# Tuning a nanobody against a RelE/ParE family toxin

How does a small binder get a grip on a surface where aromatic and aliphatic side chains sit among polar and charged ones? Greasy groups favor burial, but burying a polar neighbor costs it water that the binder must replace. That was the problem on this type II toxin-antitoxin system RelE/ParE family toxin from an unclassified Rhodohalobacter, and the binder was a nanobody (VHH).

Target: MKQVYWSQKATSDYWKNIDYLLEYWDLKVAHAFIDKTNHTIDLIQKSPEAFPETDYKNIRRAIIVPQITLFYRLNFNDDSIDLLRFWSNFQNPDSISF

Starting nanobody: QVQLVESGGGLVQAGGSLRLSCAASGATSSLLSMTWFRQAPGKEREFVAAVDFSDGYATYLPSVKGRFTISRDNAKNTVYLQMSSLKPEDTAVYYCGGLDPRNRGSGGVITYWGQGTQVTVSS

Here is the predicted structure of the unmutated complex.
């Protein structure tokens, strides 16, 4: 299995998205995000190319819940995965940075 | 490696208060956040509260918001969960977890787990 690394941005995104889902949606949606995040990271670790590529080099995206997409980078040089962003529909897509 | 030890659990009457502590030791400077989860018998583990170490942002389960407060003592490498207005449904084993940038196990957000501390709220 490939080593998975959490960036500081991904960690911050993760918790802020949980708070957003709890406030503006409901507990069931927030728990689904938590559970599906765990499952998706496991899938990425086992099958890193399972999810669609983006226009950014070596960056792929996995929809966790309809409201939030995980962006991750596949690093071929050291055989590792960086979790980059948990991006929500409410953020301007042109403002994403990695 | 990081070790997490919970303490402060016990038996308390409804309406009472407890403060849980999660003391972190070892290579703690790499931790990005700490989280409290709880698990009642026969139920799935449930998120309770988290604090992001980069900005102090705290997130709470709605049913505990206003009753529970997560806080961090940077000097002691300890995270607290102050619980007040306790209800019988808060009865569970409470676990703290730490997120390290390297995922050291399969499939999870939380890299390190404590052994848990029992909280029992009598009616």
């Amino acid at each position: 299995m490939k080593q998975v690394y959490w960036s500081q941005k991904a960690t911050s995104d993760y918790w802020k998205n949980i708070d957003y889902l709890l406030e503006y949606w409901d507990l069931k949606v927030a728990h689904a995000f938590i559970d599906k995040t765990n499952h998706t990271i496991d899938l990425i670790q086992k099958s890193p190319e399972a999810f669609p590529e983006t226009d950014y080099k070596n960056i792929r995206r996995a929809i966790i819940v309809p409201q939030i997409t995980l962006f991750y980078r596949l690093n071929f040089n050291d055989d590792s995965i960086d979790l980059l962003r948990f991006w929500s529909n409410f953020q301007n897509p042109d403002s994403i940075s990695f | 490696q990081v070790q997490l030890v919970e303490s402060g659990g016990g038996l308390v009457q409804a309406g009472g208060s407890l403060r849980l502590s999660c003391a972190a030791s070892g290579a703690t400077s790499s931790l990005l956040s700490m989280t409290w989860f709880r698990q009642a018998p026969g139920k799935e583990r449930e998120f309770v509260a988290a604090v992001d170490f980069s900005d102090g942002y705290a997130t709470y389960l709605p049913s505990v918001k206003g009753r529970f407060t997560i806080s961090r003592d940077n000097a002691k490498n300890t995270v607290y969960l102050q619980m007040s207005s306790l209800k019988p449904e808060d009865t569970a084993v409470y676990y703290c977890g730490g997120l390290d940038p390297r995922n050291r196990g399969s499939g999870g957000v939380i890299t390190y787990w404590g052994q848990g501390t029992q909280v029992t709220v009598s009616s």

All structures and binding changes here came from computational prediction, with nothing measured at the bench. Residues are numbered sequentially along each chain, without an antibody numbering scheme. Each step was made on the best design so far and compared with it.

## Step 1: S106N

S106 sat in CDR3 of the starting nanobody, which had no reliable placement on the toxin and so no contacts to assign. The binder bearing S106N was predicted to engage the target about as tightly as the start. Its placement stayed uncertain, so exchanging these small polar residues apparently supplied no anchor. S106 was kept.

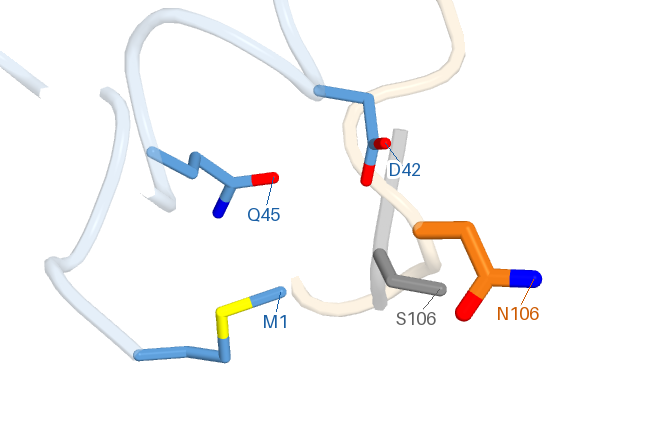
S106N near target M1, D42 and Q45, with the old side chain in gray, the new one in orange and target residues in blue. Only one of the repeated predictions is pictured each time, with dashes for its possible hydrogen bonds; a bond that most other predictions lack is treated as absent in the text.

## Step 2: P101R

P101, also in CDR3, likewise had no dependable contacts. What P101R did to predicted binding was strengthen it greatly, and this became the best design so far.

The nanobody now had a defined pose, with R101 lying against target Y5 and hydrogen bonding, backbone to backbone, with target W6. Proline lacks an amide hydrogen and restricts the chain, so removing it probably let CDR3 pair with the toxin's strand. Arginine's long side chain also suits an aromatic face, though the two effects were not separated.

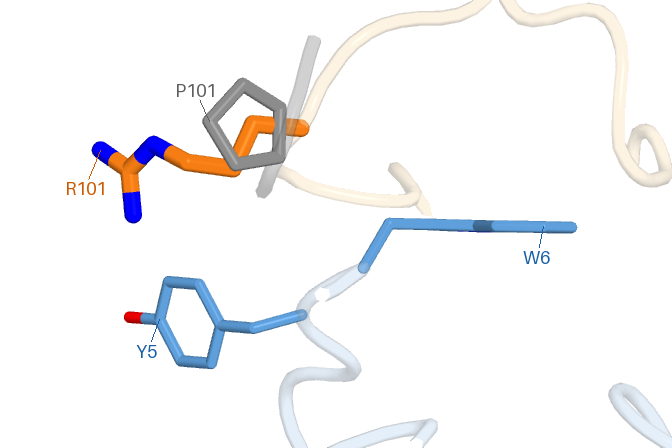
P101R with target Y5 and W6.

## Step 3: S33F

S33 in CDR1 rested against target W15 and hydrogen bonded to it. In silico, S33F lowered affinity sharply, and it was discarded. The variant had no trustworthy pose. Pairing aromatic rings can be attractive, but a phenyl group probably could not fit where a serine had already reached the tryptophan.

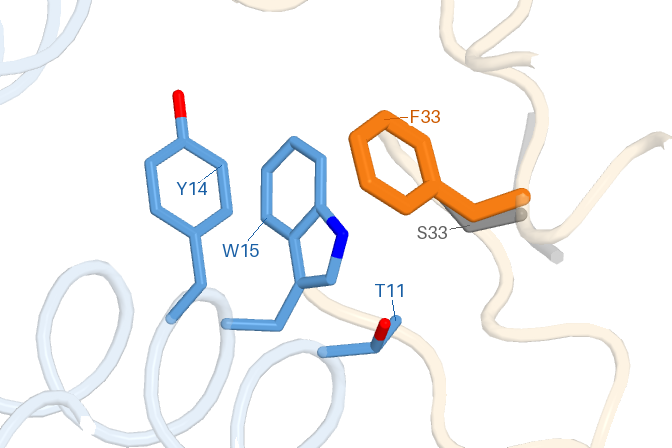
S33F with target T11, Y14 and W15.

## Step 4: N103D and G108V

In CDR3, N103 contacted target V4, paired with its backbone and made a backbone hydrogen bond to target Q3, while G108 only grazed target N38. The predicted affinity conferred by N103D and G108V trailed far behind that of the best design so far.

The pose became uncertain, and both were dropped. A charge beside the strand could have been costly, as could a branched residue replacing a flexible glycine, but neither was tested alone.

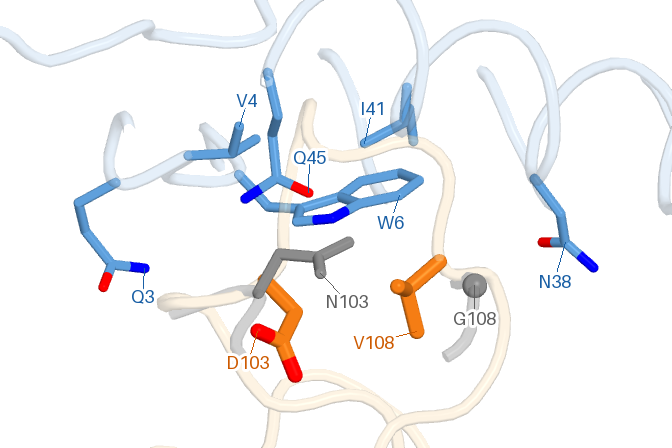
N103D and G108V, overlaid on the earlier design's pose, with target Q3, V4, W6, N38, I41 and Q45.

## Step 5: A50S

A50 in CDR2 sat against target W15. The binder bearing A50S was predicted to engage the target much less tightly than the best design so far, so alanine stayed.

S50 still touched W15, so no lost contact explained the drop. One possibility is that the added hydroxyl was shielded from water by the indole ring without finding a partner.

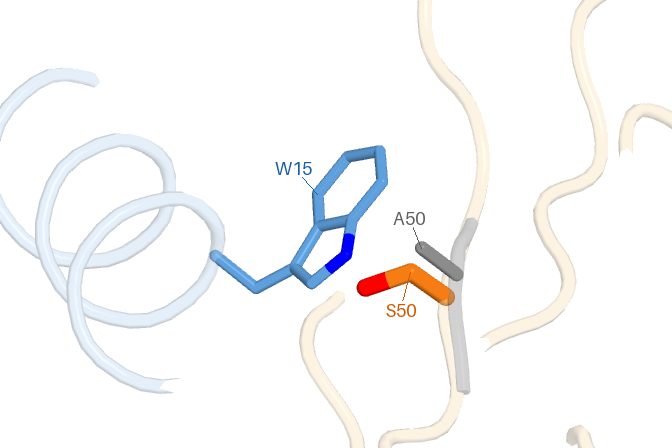
A50S beside target W15.

## Step 6: L99Q and R102L

Within CDR3, L99 leaned on target W6 and R102 on target Y5. What L99Q and R102L together did to modelled binding was strengthen it, and both were carried forward.

Q99 hydrogen bonded to target T11, and L102 covered target Q3 as well as Y5. Elsewhere, binder F47 and N103 lost backbone hydrogen bonds to target H31 and Q3, respectively, and binder V109 left target T37. An amide suits a threonine hydroxyl and leucine suits a tyrosine ring, but this step could not divide the credit.

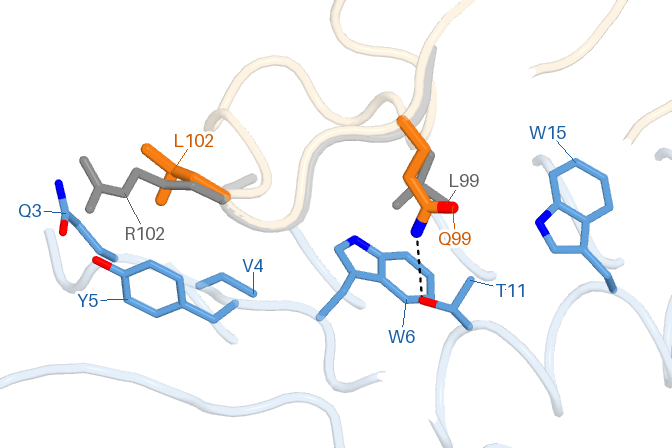
L99Q and R102L with target Q3, V4, Y5, W6, T11 and W15.

## Step 7: L32I and S33D

In CDR1, L32 nestled against target W6 and T11, and S33 still touched and hydrogen bonded to target W15. In silico, L32I with S33D reduced affinity drastically, and neither was kept.

No reliable pose remained. Isoleucine branches closer to the backbone than leucine, and aspartate brings a charge next to the indole, so either or both could have disturbed the fit.

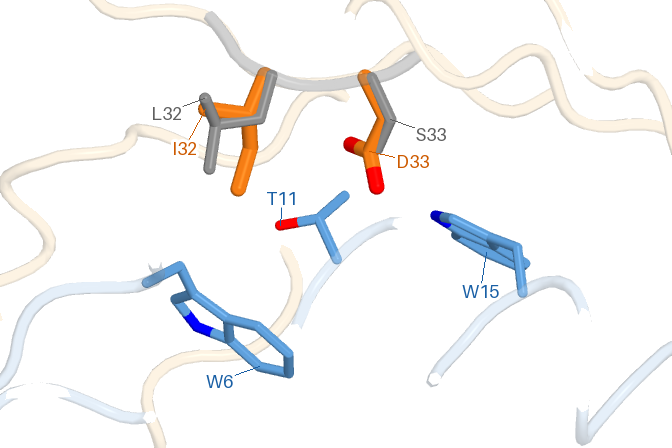
L32I and S33D, overlaid on the earlier design's pose, with target W6, T11 and W15.

## Step 8: S54G

S54 in CDR2 pressed against target Q8. The computed affinity conferred by S54G exceeded that of the best design so far, and the substitution was adopted.

G54 hardly reached Q8, but its neighbors gained contacts. Binder L32 made a backbone hydrogen bond to Q8, and binder D52 hydrogen bonded to Q8 and met target S12. Binder F47 and L61 lost touch with target L22 and L27, respectively. Removing the side chain may have let the loops settle closer to this end of the helix.

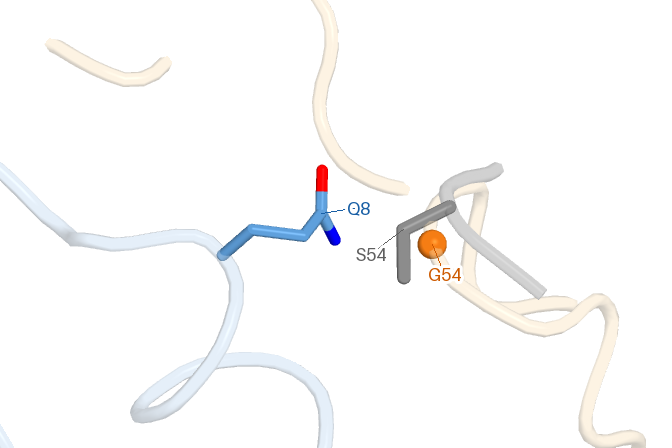
S54G beside target Q8.

## Step 9: L32N

Binder L32 now combined its contacts on target W6 and T11 with the backbone hydrogen bond to target Q8. The binder bearing L32N was expected to engage the target far less tightly than the best design so far, and leucine was retained.

N32 hydrogen bonded to T11 and the W6 backbone and still touched T11, while binder F47 regained target L22. However, the packing against W6 and the bond to Q8 were gone. The new polar bonds apparently could not replace leucine's nonpolar fit.

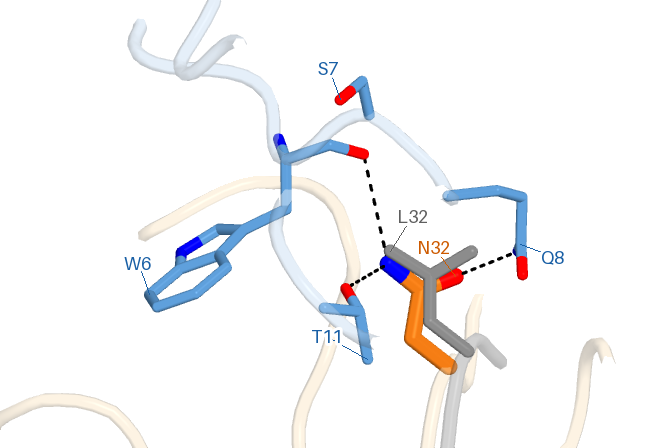
L32N with target W6, S7, Q8 and T11.

## Step 10: T28V

T28 in CDR1 had no consistent contact with the toxin. What T28V did to predicted binding was leave it essentially as it was. V28 found no partner either, so trading a hydroxyl for a methyl here probably went unnoticed by the target. T28 stayed.

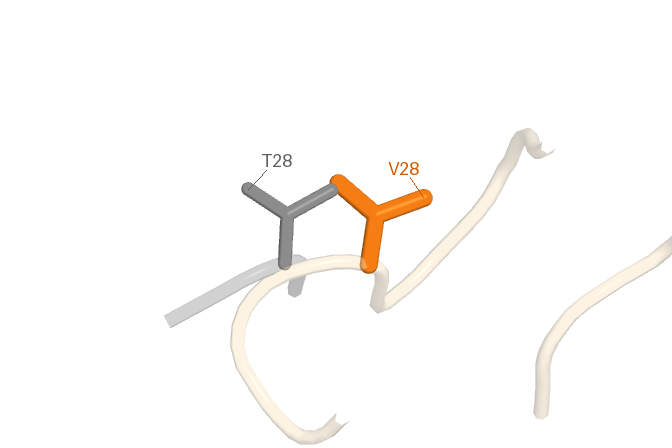
T28V, with no target residue close enough to be drawn.

## Step 11: D52A

D52 in CDR2 hydrogen bonded to target Q8 and touched target S12. In silico, D52A raised affinity, making this the best design so far.

A52 kept the S12 contact, and binder D55 gained a hydrogen bond to S12. Position 52 no longer bonded to Q8, and the bonds from binder L32 to Q8 and binder S33 to target W15 also disappeared. A partly buried carboxylate may have cost more in lost hydration than its hydrogen bond repaid.

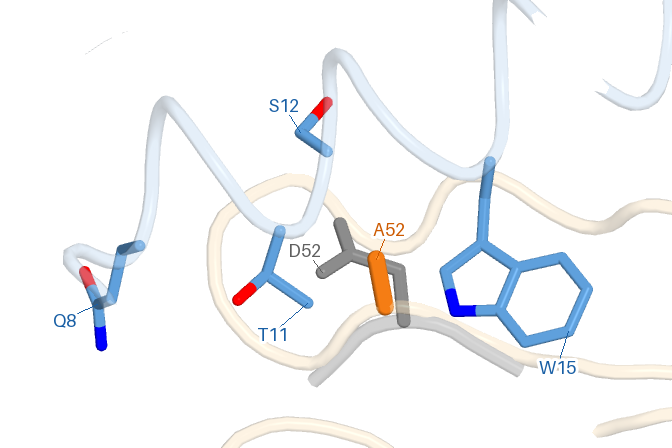
D52A with target Q8, T11, S12 and W15.

## Step 12: N103W

Binder N103 paired with the backbone of target V4, touched V4 and W6, and hydrogen bonded to W6. The predicted affinity conferred by N103W roughly equaled that of the best design so far, so N103 remained.

W103 preserved the backbone pairing and V4 contact, but traded W6 for target N38, I41 and D42, hydrogen bonding to D42. The gains may have offset the losses, or the backbone pairing may have mattered more than either side chain.

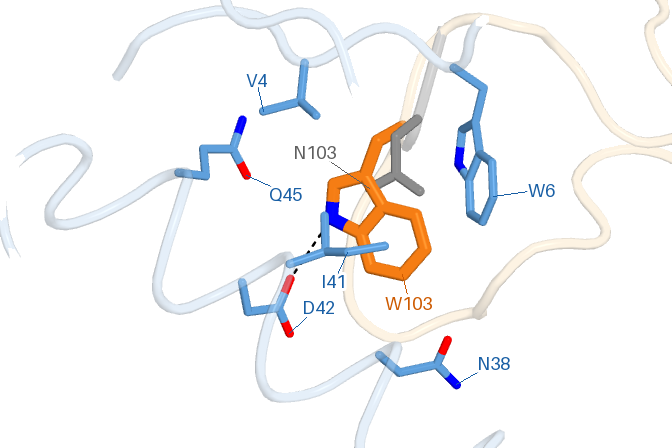
N103W with target V4, W6, N38, I41, D42 and Q45.

## Step 13: L102R

Binder L102 lay across target Q3 and Y5, and L102R restored the original residue. The binder bearing it was modelled as engaging the target about as tightly as the best design so far, and L102 was kept.

R102 covered the same residues, plausibly with its aliphatic stem. This hinted that L99Q had driven the gain in step 6, although the background had since changed. Binder Q99 also lost its hydrogen bond to target T11 without evident cost, so that bond alone was an unlikely explanation.

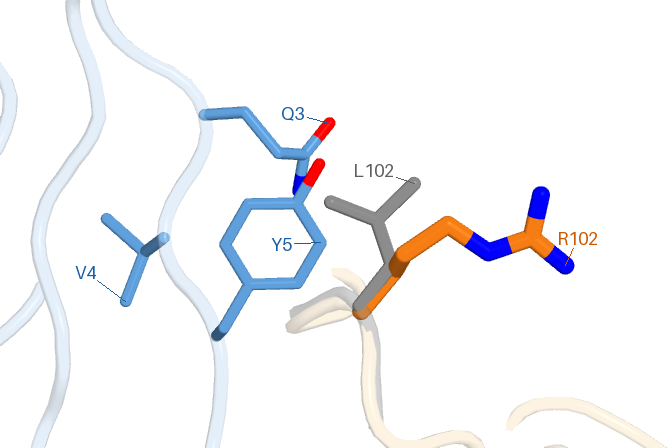
L102R with target Q3, V4 and Y5.

## Step 14: T59I and V109A

T59 in CDR2 touched target W15 and D19 and hydrogen bonded to the W15 backbone, while V109 in CDR3 sat against target W6 and Y14. What T59I and V109A did to computed binding was weaken it severely, and both were rejected.

I59 kept its neighbors and added target I18, but could not make the hydrogen bond. A109 kept both aromatic contacts and gained a backbone hydrogen bond to target N38. Binder S33 and T35 picked up contacts with W15, including a hydrogen bond from S33, whereas binder A52 left target S12 and binder K65 lost its salt bridge to D19. The missing hydroxyl, thinner cover over the aromatics, or both could have been responsible.

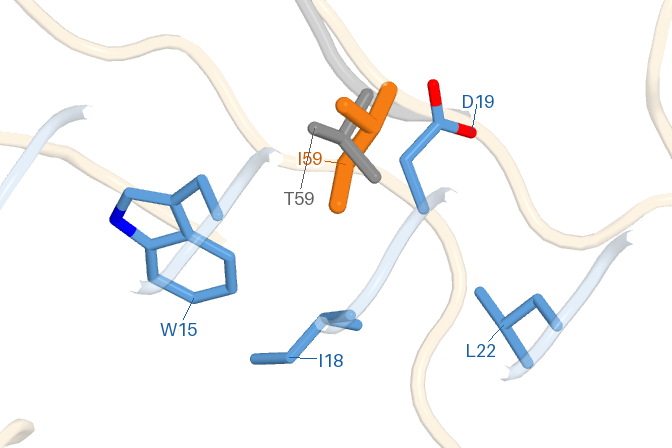
T59I with target W15, I18, D19 and L22.

## Step 15: G105M

G105 in CDR3 only brushed target D42. In silico, G105M did not appreciably alter affinity, and glycine stayed.

M105 reached target M1, D42, Q45 and K46, and binder S106 gained a backbone hydrogen bond to D42. These extra contacts probably bought little because they involved a flexible side chain on a mostly polar rim.

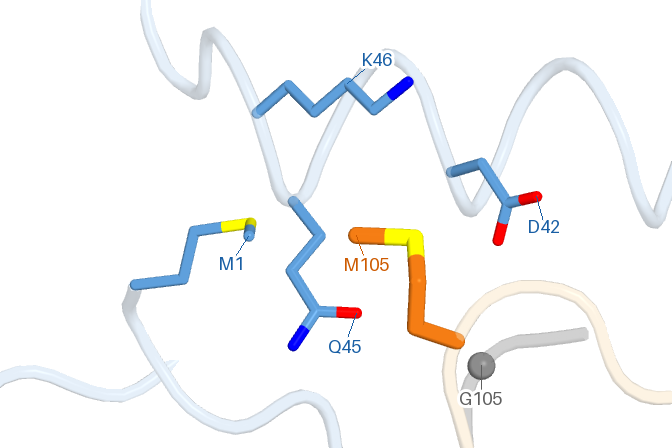
G105M with target M1, D42, Q45 and K46.

## Step 16: D55L

D55 in CDR2 hydrogen bonded to target S12 and formed a salt bridge with target K16. The predicted affinity conferred by D55L trailed that of the best design so far, so D55 was retained.

L55 made only glancing contact with either residue, and binder A52 lost S12. Leucine can complement neither a hydroxyl nor a positive charge, which likely explained the decline.

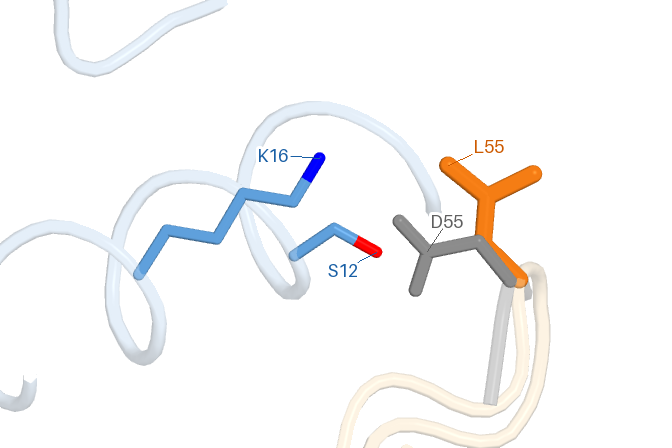
D55L with target S12 and K16.

## Step 17: G105A

G105A added a methyl group at the binder glycine that skimmed target D42. The binder bearing it was predicted to engage the target about as tightly as the best design so far, and it was not adopted. A105 also just skimmed D42. Together with the methionine result, this suggested a tolerant position at the edge of the interface.

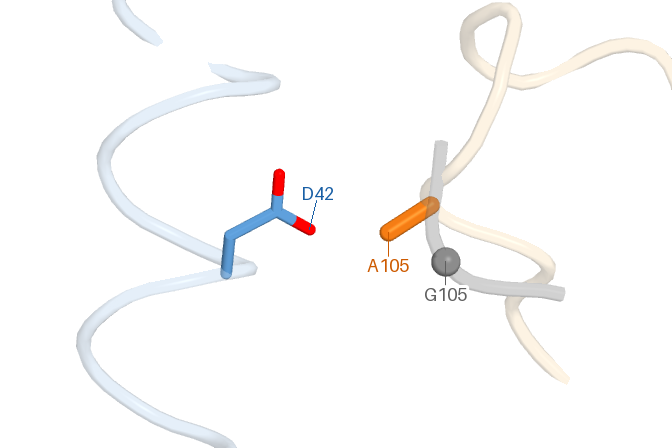
G105A beside target D42.

## What this target wants from a binder

The overall best was the design from step 11, carrying D52A, S54G, L99Q, P101R and R102L. It had a confidently modelled interface and was predicted to bind far better than the start.

Final nanobody: QVQLVESGGGLVQAGGSLRLSCAASGATSSLLSMTWFRQAPGKEREFVAAVAFGDGYATYLPSVKGRFTISRDNAKNTVYLQMSSLKPEDTAVYYCGGQDRLNRGSGGVITYWGQGTQVTVSS

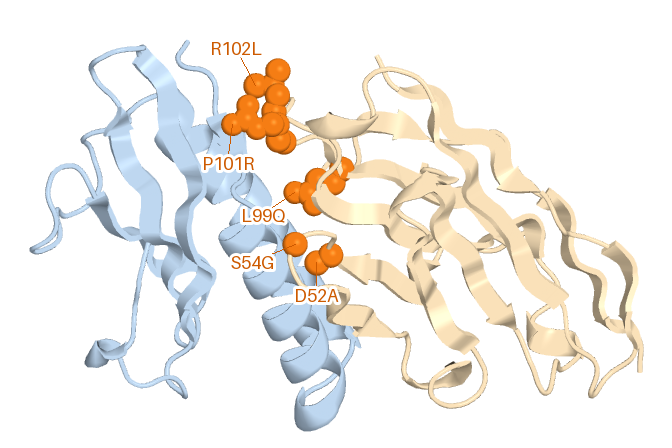
The final complex, with the target in pale blue, the binder in pale orange and side chains that differ from the start as orange spheres.

The predictions favor a CDR3 that pairs with the toxin's strand, through the backbones of binder R101 and N103 against target W6 and V4. Avoid proline at 101. Position 102 accepted leucine or arginine over target Y5, and glutamine at 99 is tentatively preferred.

Around the target's aromatics, the models favor close nonpolar packing: binder L32 on W6, V109 on W6 and Y14, and F47 and A50 on W15. Avoid polar replacements at 32 and 50, and bulk at 33. Binder T59 and V109 are safest left alone, though they were only changed together.

Along the helix, the predictions favor small, uncharged residues at binder 52 and 54, facing target S12 and Q8, and an acid at 55 for target S12 and K16. Binder Y57 hydrogen bonded to target D19, K65 formed salt bridges with target D19 and E23, and P62 touched target L22, but none of these was varied. Substitutions at binder 28 and 105, and tryptophan at 103, brought no predicted benefit, even where they added contacts.